Engineer: The target is the transcriptional coactivator p15 (PC4) C-terminal domain-containing protein from Veillonella.

Target sequence: MAVVNFEIYKVLGTLSENKDGWKKQLTCTSWGRYNPKFDLRSWDSEYNGMTKGITLSLEEITALRDLLNEVDLEAAYEESVAERQAAKAAEKAAEKDSADE

Starting nanobody: QVQLVESGGGMVQPGGSLRLSCAASGFTFSYYFMSWVRRAPGKGPEWVSYIDGGGGNTIYADSVKGRFTISRDNAKNTLYLQMNSLKPEDTALYYCARIVITSSGSKEYWGQGTQVTVSS

The two are predicted to dock like this:
Amino acid sequence: MAVVNFEIYKVLGTLSENKDGWKKQLTCTSWGRYNPKFDLRSWDSEYNGMTKGITLSLEEITALRDLLNEVDLEAAYEESVAERQAAKAAEKAAEKDSADE
Amino acid sequence: QVQLVESGGGMVQPGGSLRLSCAASGFTFSYYFMSWVRRAPGKGPEWVSYIDGGGGNTIYADSVKGRFTISRDNAKNTLYLQMNSLKPEDTALYYCARIVITSSGSKEYWGQGTQVTVSS
């Protein structure tokens, strides 16, 4: 498919905007001939450019809403960062031991 | 029952200012791109400006940049166009439009319009 047709019917919210004017948004967007679905992606300020994104049905976005309300987002984030930092420290320690040999 | 009702048009001398308003109802205003479109006598429609749902992204036609300012008040469901340094060429029927942005342009729902006349 060389051309991707879209129609952005609603912008439900902007999650973030970078300094180049690209906005990461939750929208109700129709792709091709399909009825609108929920869509998460970044758009440039003129809606000419877009990133890859994901579409969600009403059922899927509803499930996502419920998951987000149940998950401790701050804890999940902080624990994931700490785990990665511990793994990087272990990797650096292994590199030092290898070099001393 | 989507309704868009424009107001604030009138007659003004060149160099003058007007502020147009558009009262919106029948839909969740803050979710939609909105625009002003004008139609001069005997001419086709000309896009003036558009604004995203949050009000942070605005775009203007070259003919009005620096003179016109689009804004919205989502708490009042109202779209505005501040028009400064008006010229006779700005004489037109001005429409508020609700926009669906598409890969090929836009789909539009228009109000009834408000007349702006710039003459001595």

Analyst: All structures and binding effects here are computed predictions, not laboratory measurements.

Engineer: Numbering sequentially along each chain, the first variant changes binder Ile59 to Asn in CDR2. The isoleucine grazes the target's Ser45 and Glu46. What happens?

Analyst: The swap is predicted to be harmless, but brings no gain, so the starting design remains the running best. Asn59 only brushes target Glu46, while binder Asn57 gains contact with target Lys23.

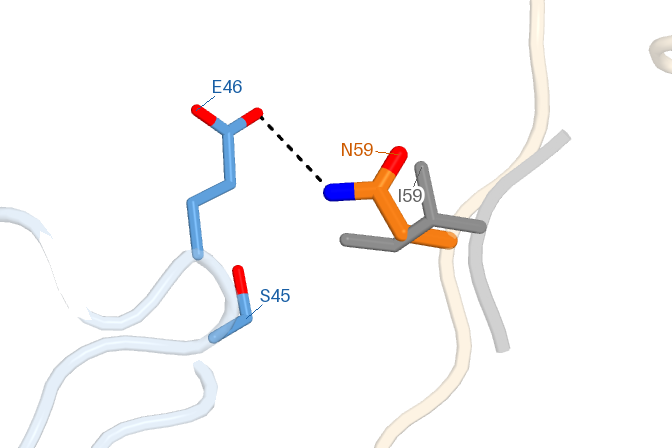
Binder Ile59 to Asn, with the old side chain gray, the new one orange and the target's Ser45 and Glu46 blue. Dashes in these pictures mark polar contacts in a single prediction; the description keeps to bonds found in a majority of the models.

Engineer: In CDR3, Ser103 lies against target Asn5 and Phe6 and hydrogen-bonds to both. What about Ser103 to Trp?

Analyst: Predicted binding is weaker. No reliable pose emerges, but the bulky ring may disrupt the hydrogen bonds that serine makes.

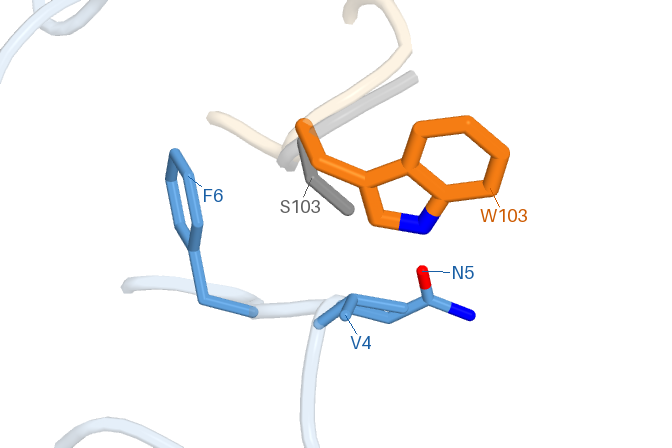
Binder Ser103 to Trp, beside target Val4, Asn5 and Phe6.

Engineer: And Tyr32 to Pro in CDR1? The tyrosine rests on target Lys10 and hydrogen-bonds to it.

Analyst: That variant is a poorer predicted binder, with an uncertain placement. Proline cannot supply that hydrogen bond and may also distort the loop.

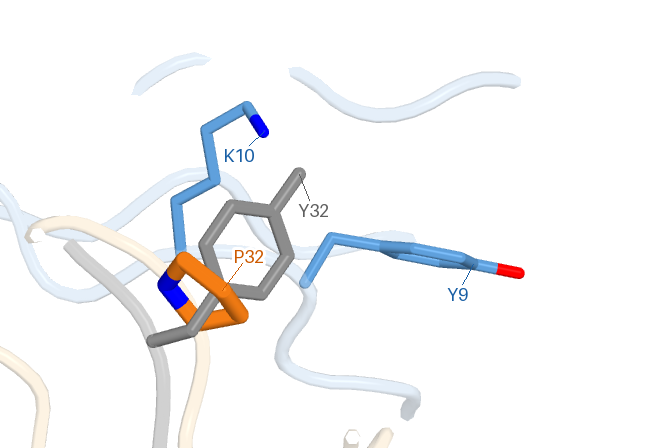
Binder Tyr32 to Pro, near target Tyr9 and Lys10.

Engineer: Its neighbor Phe33 sits against the target's Val11 and Tyr47. How does Phe33 to Ala fare?

Analyst: Predicted affinity decreases sharply. The new contacts are unresolved, but a methyl group probably cannot cover the hydrophobic surface that the ring does.

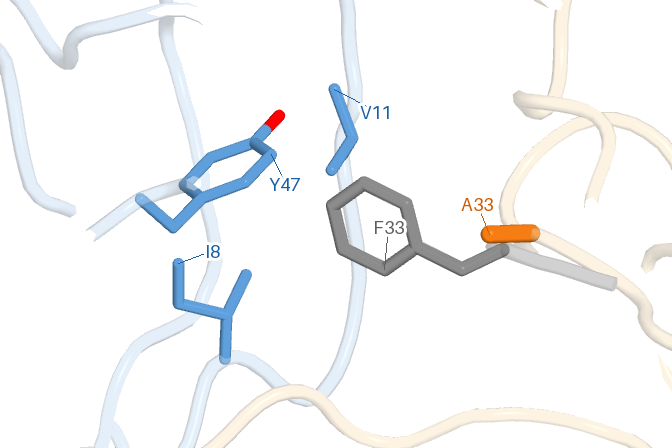
Binder Phe33 to Ala, with target Ile8, Val11 and Tyr47.

Engineer: Back at the serine bonded to target Asn5 and Phe6, what does Ser103 to Met do?

Analyst: It is predicted to be harmful, and gives no trustworthy pose. Flexible methionine and rigid tryptophan both lose ground, suggesting that this site suits a small polar residue.

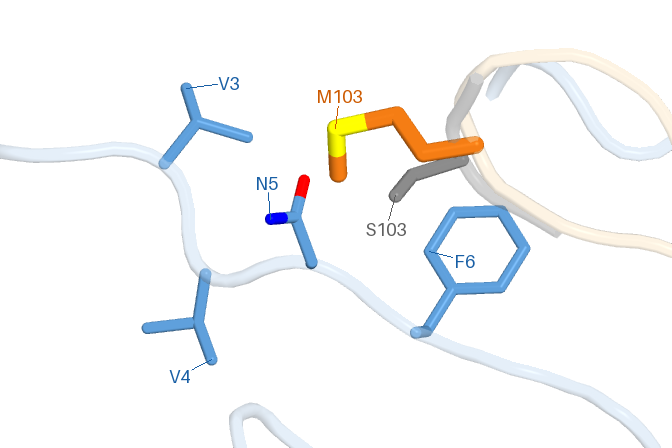
Binder Ser103 to Met, alongside target Val3 through Phe6.

Engineer: Tyr31 in CDR1 leans on target Lys10 and Leu12, and its backbone pairs with that of target Val11. What about Tyr31 to Ser?

Analyst: The modelled interaction gets much weaker, and the pose is uncertain. Serine could still make the backbone bond, so the missing ring is the likely cause.

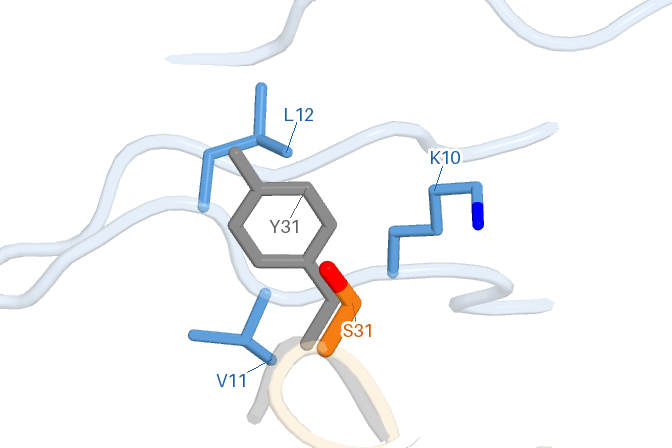
Binder Tyr31 to Ser, with target Lys10, Val11 and Leu12.

Engineer: What if binder Ile59, with its faint contact to target Ser45 and Glu46, changes to Pro?

Analyst: Predicted binding is stronger, and this becomes the running best. Pro59 settles against target Glu46. Its ring restricts the backbone, which may hold a closer fit than isoleucine or asparagine allows.

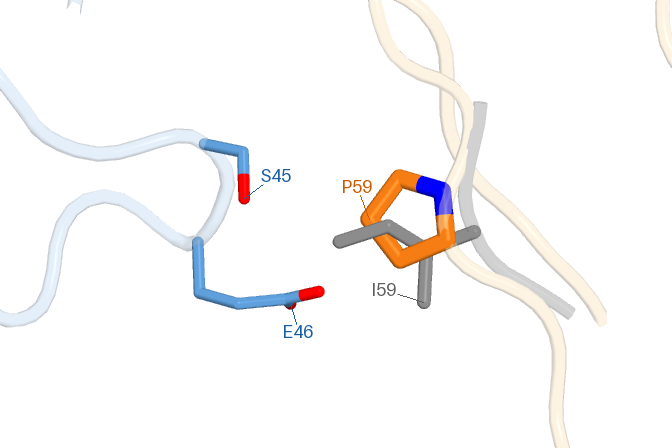
Binder Ile59 to Pro, beside target Ser45 and Glu46.

Engineer: In that design, Asp52 in CDR2 forms a salt bridge with target Lys23. How does Asp52 to Phe compare?

Analyst: Predicted affinity decreases. The ring lies against the lysine, but that contact apparently does not make up for the lost charge pair.

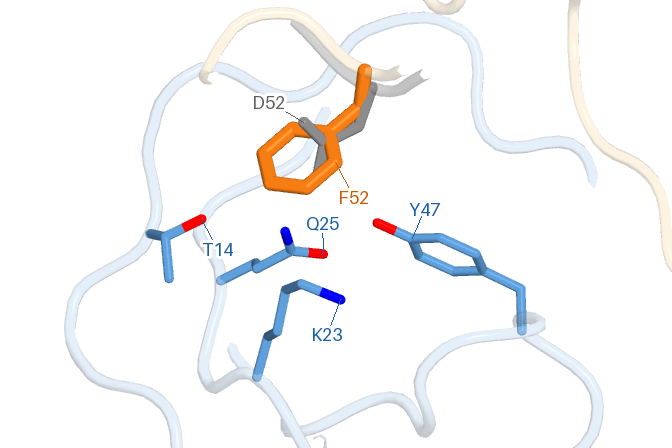
Binder Asp52 to Phe, among target Thr14, Lys23, Gln25 and Tyr47.

Engineer: One variant combines Pro59 to Ile with Val100 to Leu and Thr102 to Ile in CDR3. On the target, the proline touches Glu46, the valine Glu7 and Tyr9, and the threonine Glu7. The result?

Analyst: It is a far poorer predicted binder, without a dependable pose. Losing the helpful proline probably contributes, and the larger CDR3 residues may crowd the target strand, but the effects cannot be separated.

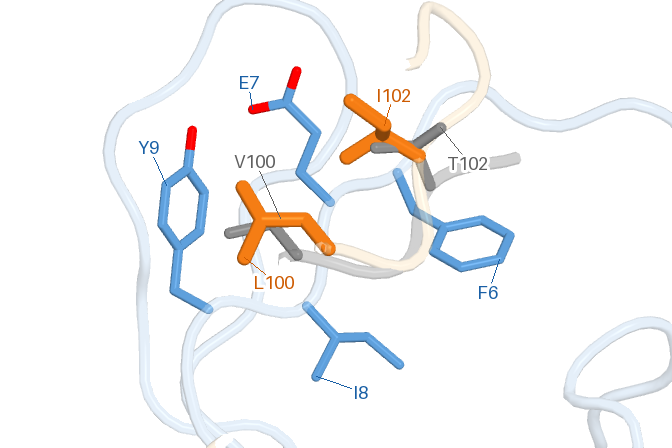
Binder Val100 to Leu and Thr102 to Ile, along target Phe6 through Tyr9.

Engineer: In the running best, Tyr50 in CDR2 only skims target Ser45, Glu46 and Tyr47. What does Tyr50 to Phe give?

Analyst: The swap is predicted to be helpful and joins Pro59 in the running best. Phe50 rests against target Glu46 and Tyr47, perhaps because removing the hydroxyl lets the ring approach more closely.

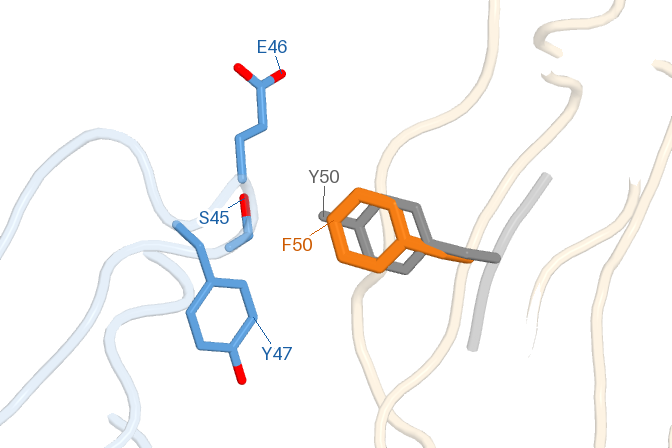
Binder Tyr50 to Phe, with target Ser45, Glu46 and Tyr47.

Engineer: Binder Phe33 now contacts target Ile8 as well as Val11 and Tyr47. And Phe33 to Asn?

Analyst: Predicted binding is much weaker. Asparagine hardly reaches target Val11 and Tyr47 and loses Ile8. Together with the alanine result, this suggests that the patch needs a large hydrophobic partner.

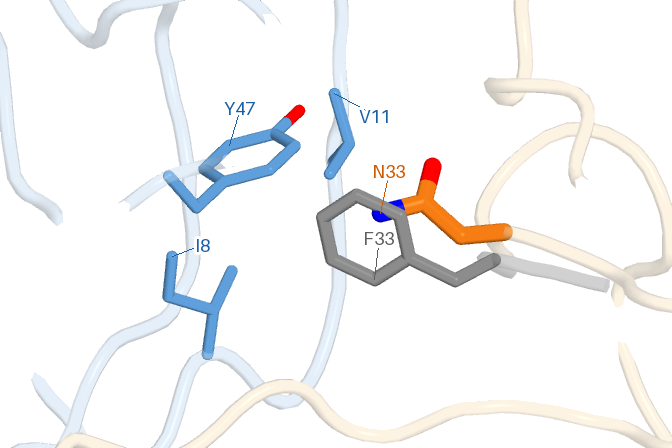
Binder Phe33 to Asn, near target Ile8, Val11 and Tyr47.

Engineer: Consider Tyr31 to Val, Phe33 to Tyr and Val100 to Ile together. On the target, the first position meets Lys10 through Leu12, the second Ile8, Val11 and Tyr47, and the third Glu7 and Tyr9.

Analyst: The combination is predicted to be very harmful, and its contacts are unclear. Losing one ring or burying a hydroxyl on the other could be costly, though no swap can be singled out.

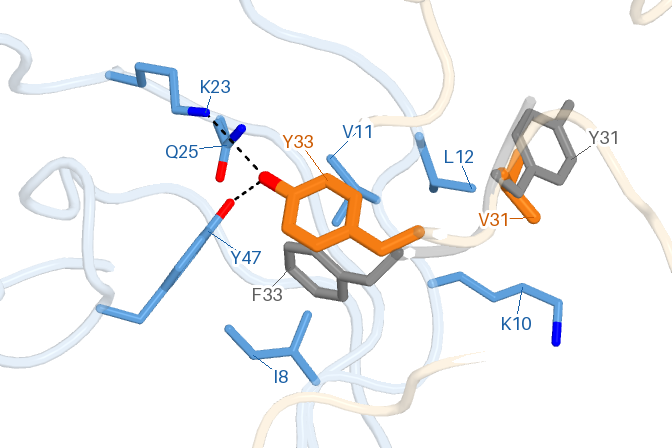
Binder Tyr31 to Val and Phe33 to Tyr, with target residues including Ile8, Lys10, Val11, Leu12 and Tyr47.

Engineer: What about Ser30 to Arg, Asn57 to Ser and Glu108 to Asp, one in each CDR? The serine grazes target Val11, the asparagine brushes target Lys23 and Ser45, and the glutamate has no lasting target contact.

Analyst: Predicted affinity increases, and all three enter the running best. Ser57 hydrogen-bonds through its backbone to target Lys23, while Arg30 remains marginal and Asp108 makes no steady contact. The new bond may explain the gain, but the credit belongs to the set.

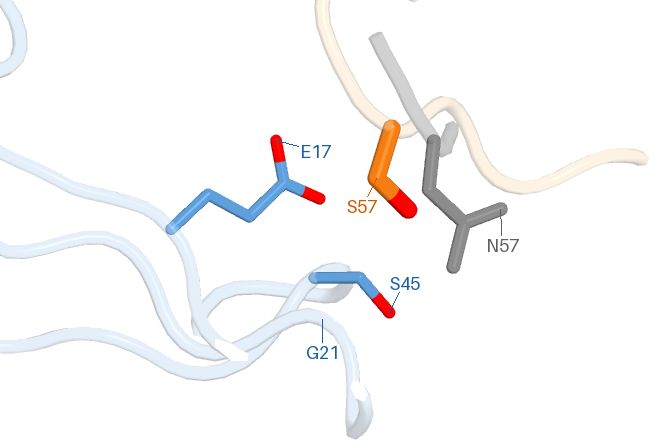
Binder Asn57 to Ser, with target Glu17, Gly21 and Ser45.

Engineer: Then come Tyr31 to Asn, Asp52 to Glu and Val100 to Ile. The tyrosine meets target Lys10 through Leu12, the aspartate bonds to target Lys23 and now Gln25, and the valine touches target Glu7 and Tyr9.

Analyst: The modelled interaction gets far weaker. Asn31 keeps the backbone bond but loses target Leu12, Glu52 keeps the salt bridge but loses target Gln25, and Ile100 retains both partners. Binder Ser57 also loses its bond to target Lys23, and binder Ser103 no longer nestles against target Asn5. These losses probably add up.

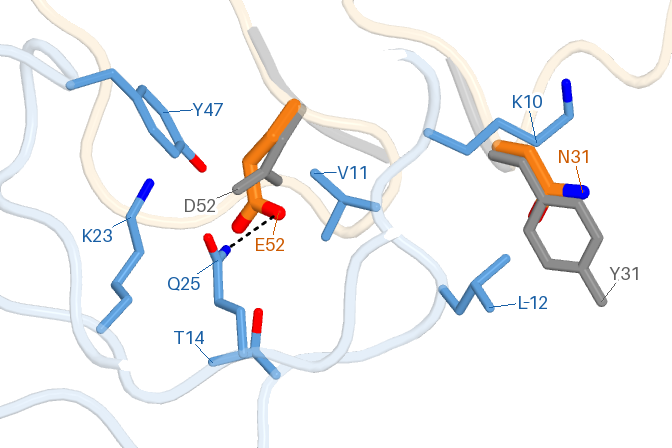
Binder Asp52 to Glu and Tyr31 to Asn, with target residues including Lys10, Leu12, Lys23 and Gln25.

Engineer: In CDR3, take Ile101 to Tyr, Ser103 to Leu and Lys107 to Tyr. The isoleucine pairs backbones with target Ile8 and touches target Tyr47, the serine bonds to target Asn5 and Phe6, and the lysine forms a salt bridge with target Glu7.

Analyst: Predicted affinity decreases greatly. Tyr101 adds contacts, including hydrogen bonds to target Asn48 and the backbone of Glu46 and Tyr47. However, Leu103 touches target Phe6 and Asn48 without serine's hydrogen bonds, Tyr107 has no steady partner, and CDR2 contacts rearrange. The lost polar interactions seem to outweigh the additions.

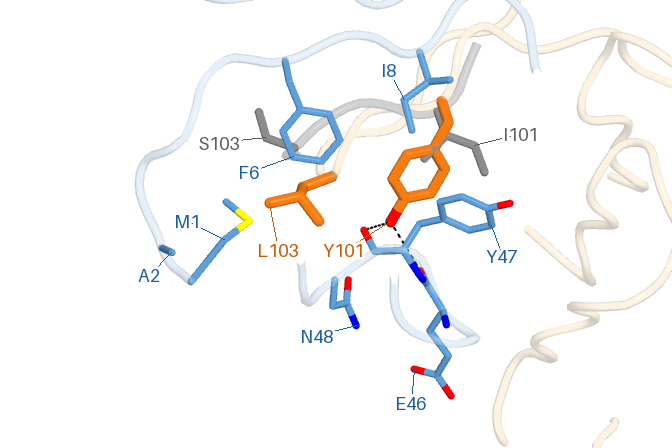
Binder Ile101 to Tyr and Ser103 to Leu, with target residues including Phe6, Ile8, Tyr47 and Asn48.

Engineer: How about Phe50 to Tyr, Asp52 to Glu and Gly56 to Lys in CDR2? On the target, the phenylalanine contacts Glu46 and Tyr47, the aspartate bonds to Lys23 and Gln25, and the glycine skims Glu17 and Lys23.

Analyst: Predicted binding is weaker. Lys56 gains a salt bridge with target Glu17, and Glu52 keeps both partners while adding a bond to target Tyr47. Yet Tyr50 makes only glancing contact, and binder Ser57 loses its bond to target Lys23. Undoing the helpful Phe50 is plausibly part of the cost.

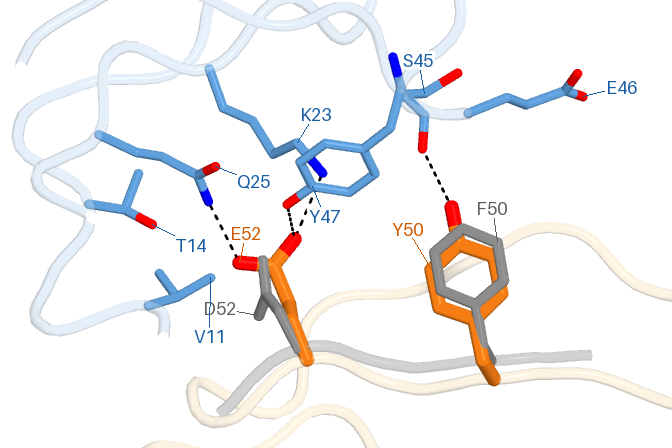
Binder Asp52 to Glu and Phe50 to Tyr, with target residues including Lys23, Gln25, Glu46 and Tyr47.

Engineer: Which design is best overall?

Analyst: The one carrying Ser30 to Arg, Tyr50 to Phe, Asn57 to Ser, Ile59 to Pro and Glu108 to Asp. It is a far better predicted binder than the start, with a confidently modelled interface.

Final sequence: QVQLVESGGGMVQPGGSLRLSCAASGFTFRYYFMSWVRRAPGKGPEWVSFIDGGGGSTPYADSVKGRFTISRDNAKNTLYLQMNSLKPEDTALYYCARIVITSSGSKDYWGQGTQVTVSS

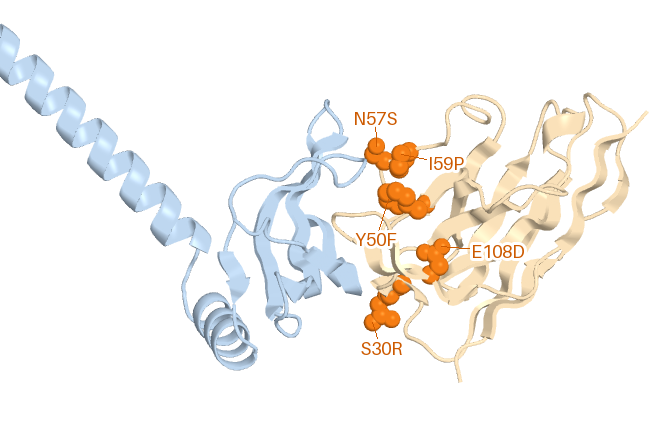
The whole final complex, with the target pale blue, the binder pale orange and side chains that differ from the start as orange spheres.

Engineer: So what does this target want from a binder?

Analyst: The predictions favor backbone pairing along the target's Phe6, Ile8 and Val11, supplied by binder Ser103, Ile101 and Tyr31. In CDR1, they favor aromatic rings: Tyr31 and Tyr32 around target Lys10, and Phe33 against target Ile8, Val11 and Tyr47. In CDR2, they favor nonpolar Phe50 and Pro59 beside target Glu46, and the negative charge of Asp52 facing target Lys23. Binder Ser57 bonding to that lysine, and binder Val100, Thr102 and Lys107 around target Glu7, also look worth keeping, though that evidence comes only from combined swaps.

They disfavor shrinking binder Tyr31 or Phe33, putting proline at position 32, replacing the acid at 52 with a hydrophobic ring, or enlarging the small polar Ser103. Extra contacts are not expected to help when they come at the expense of these anchors.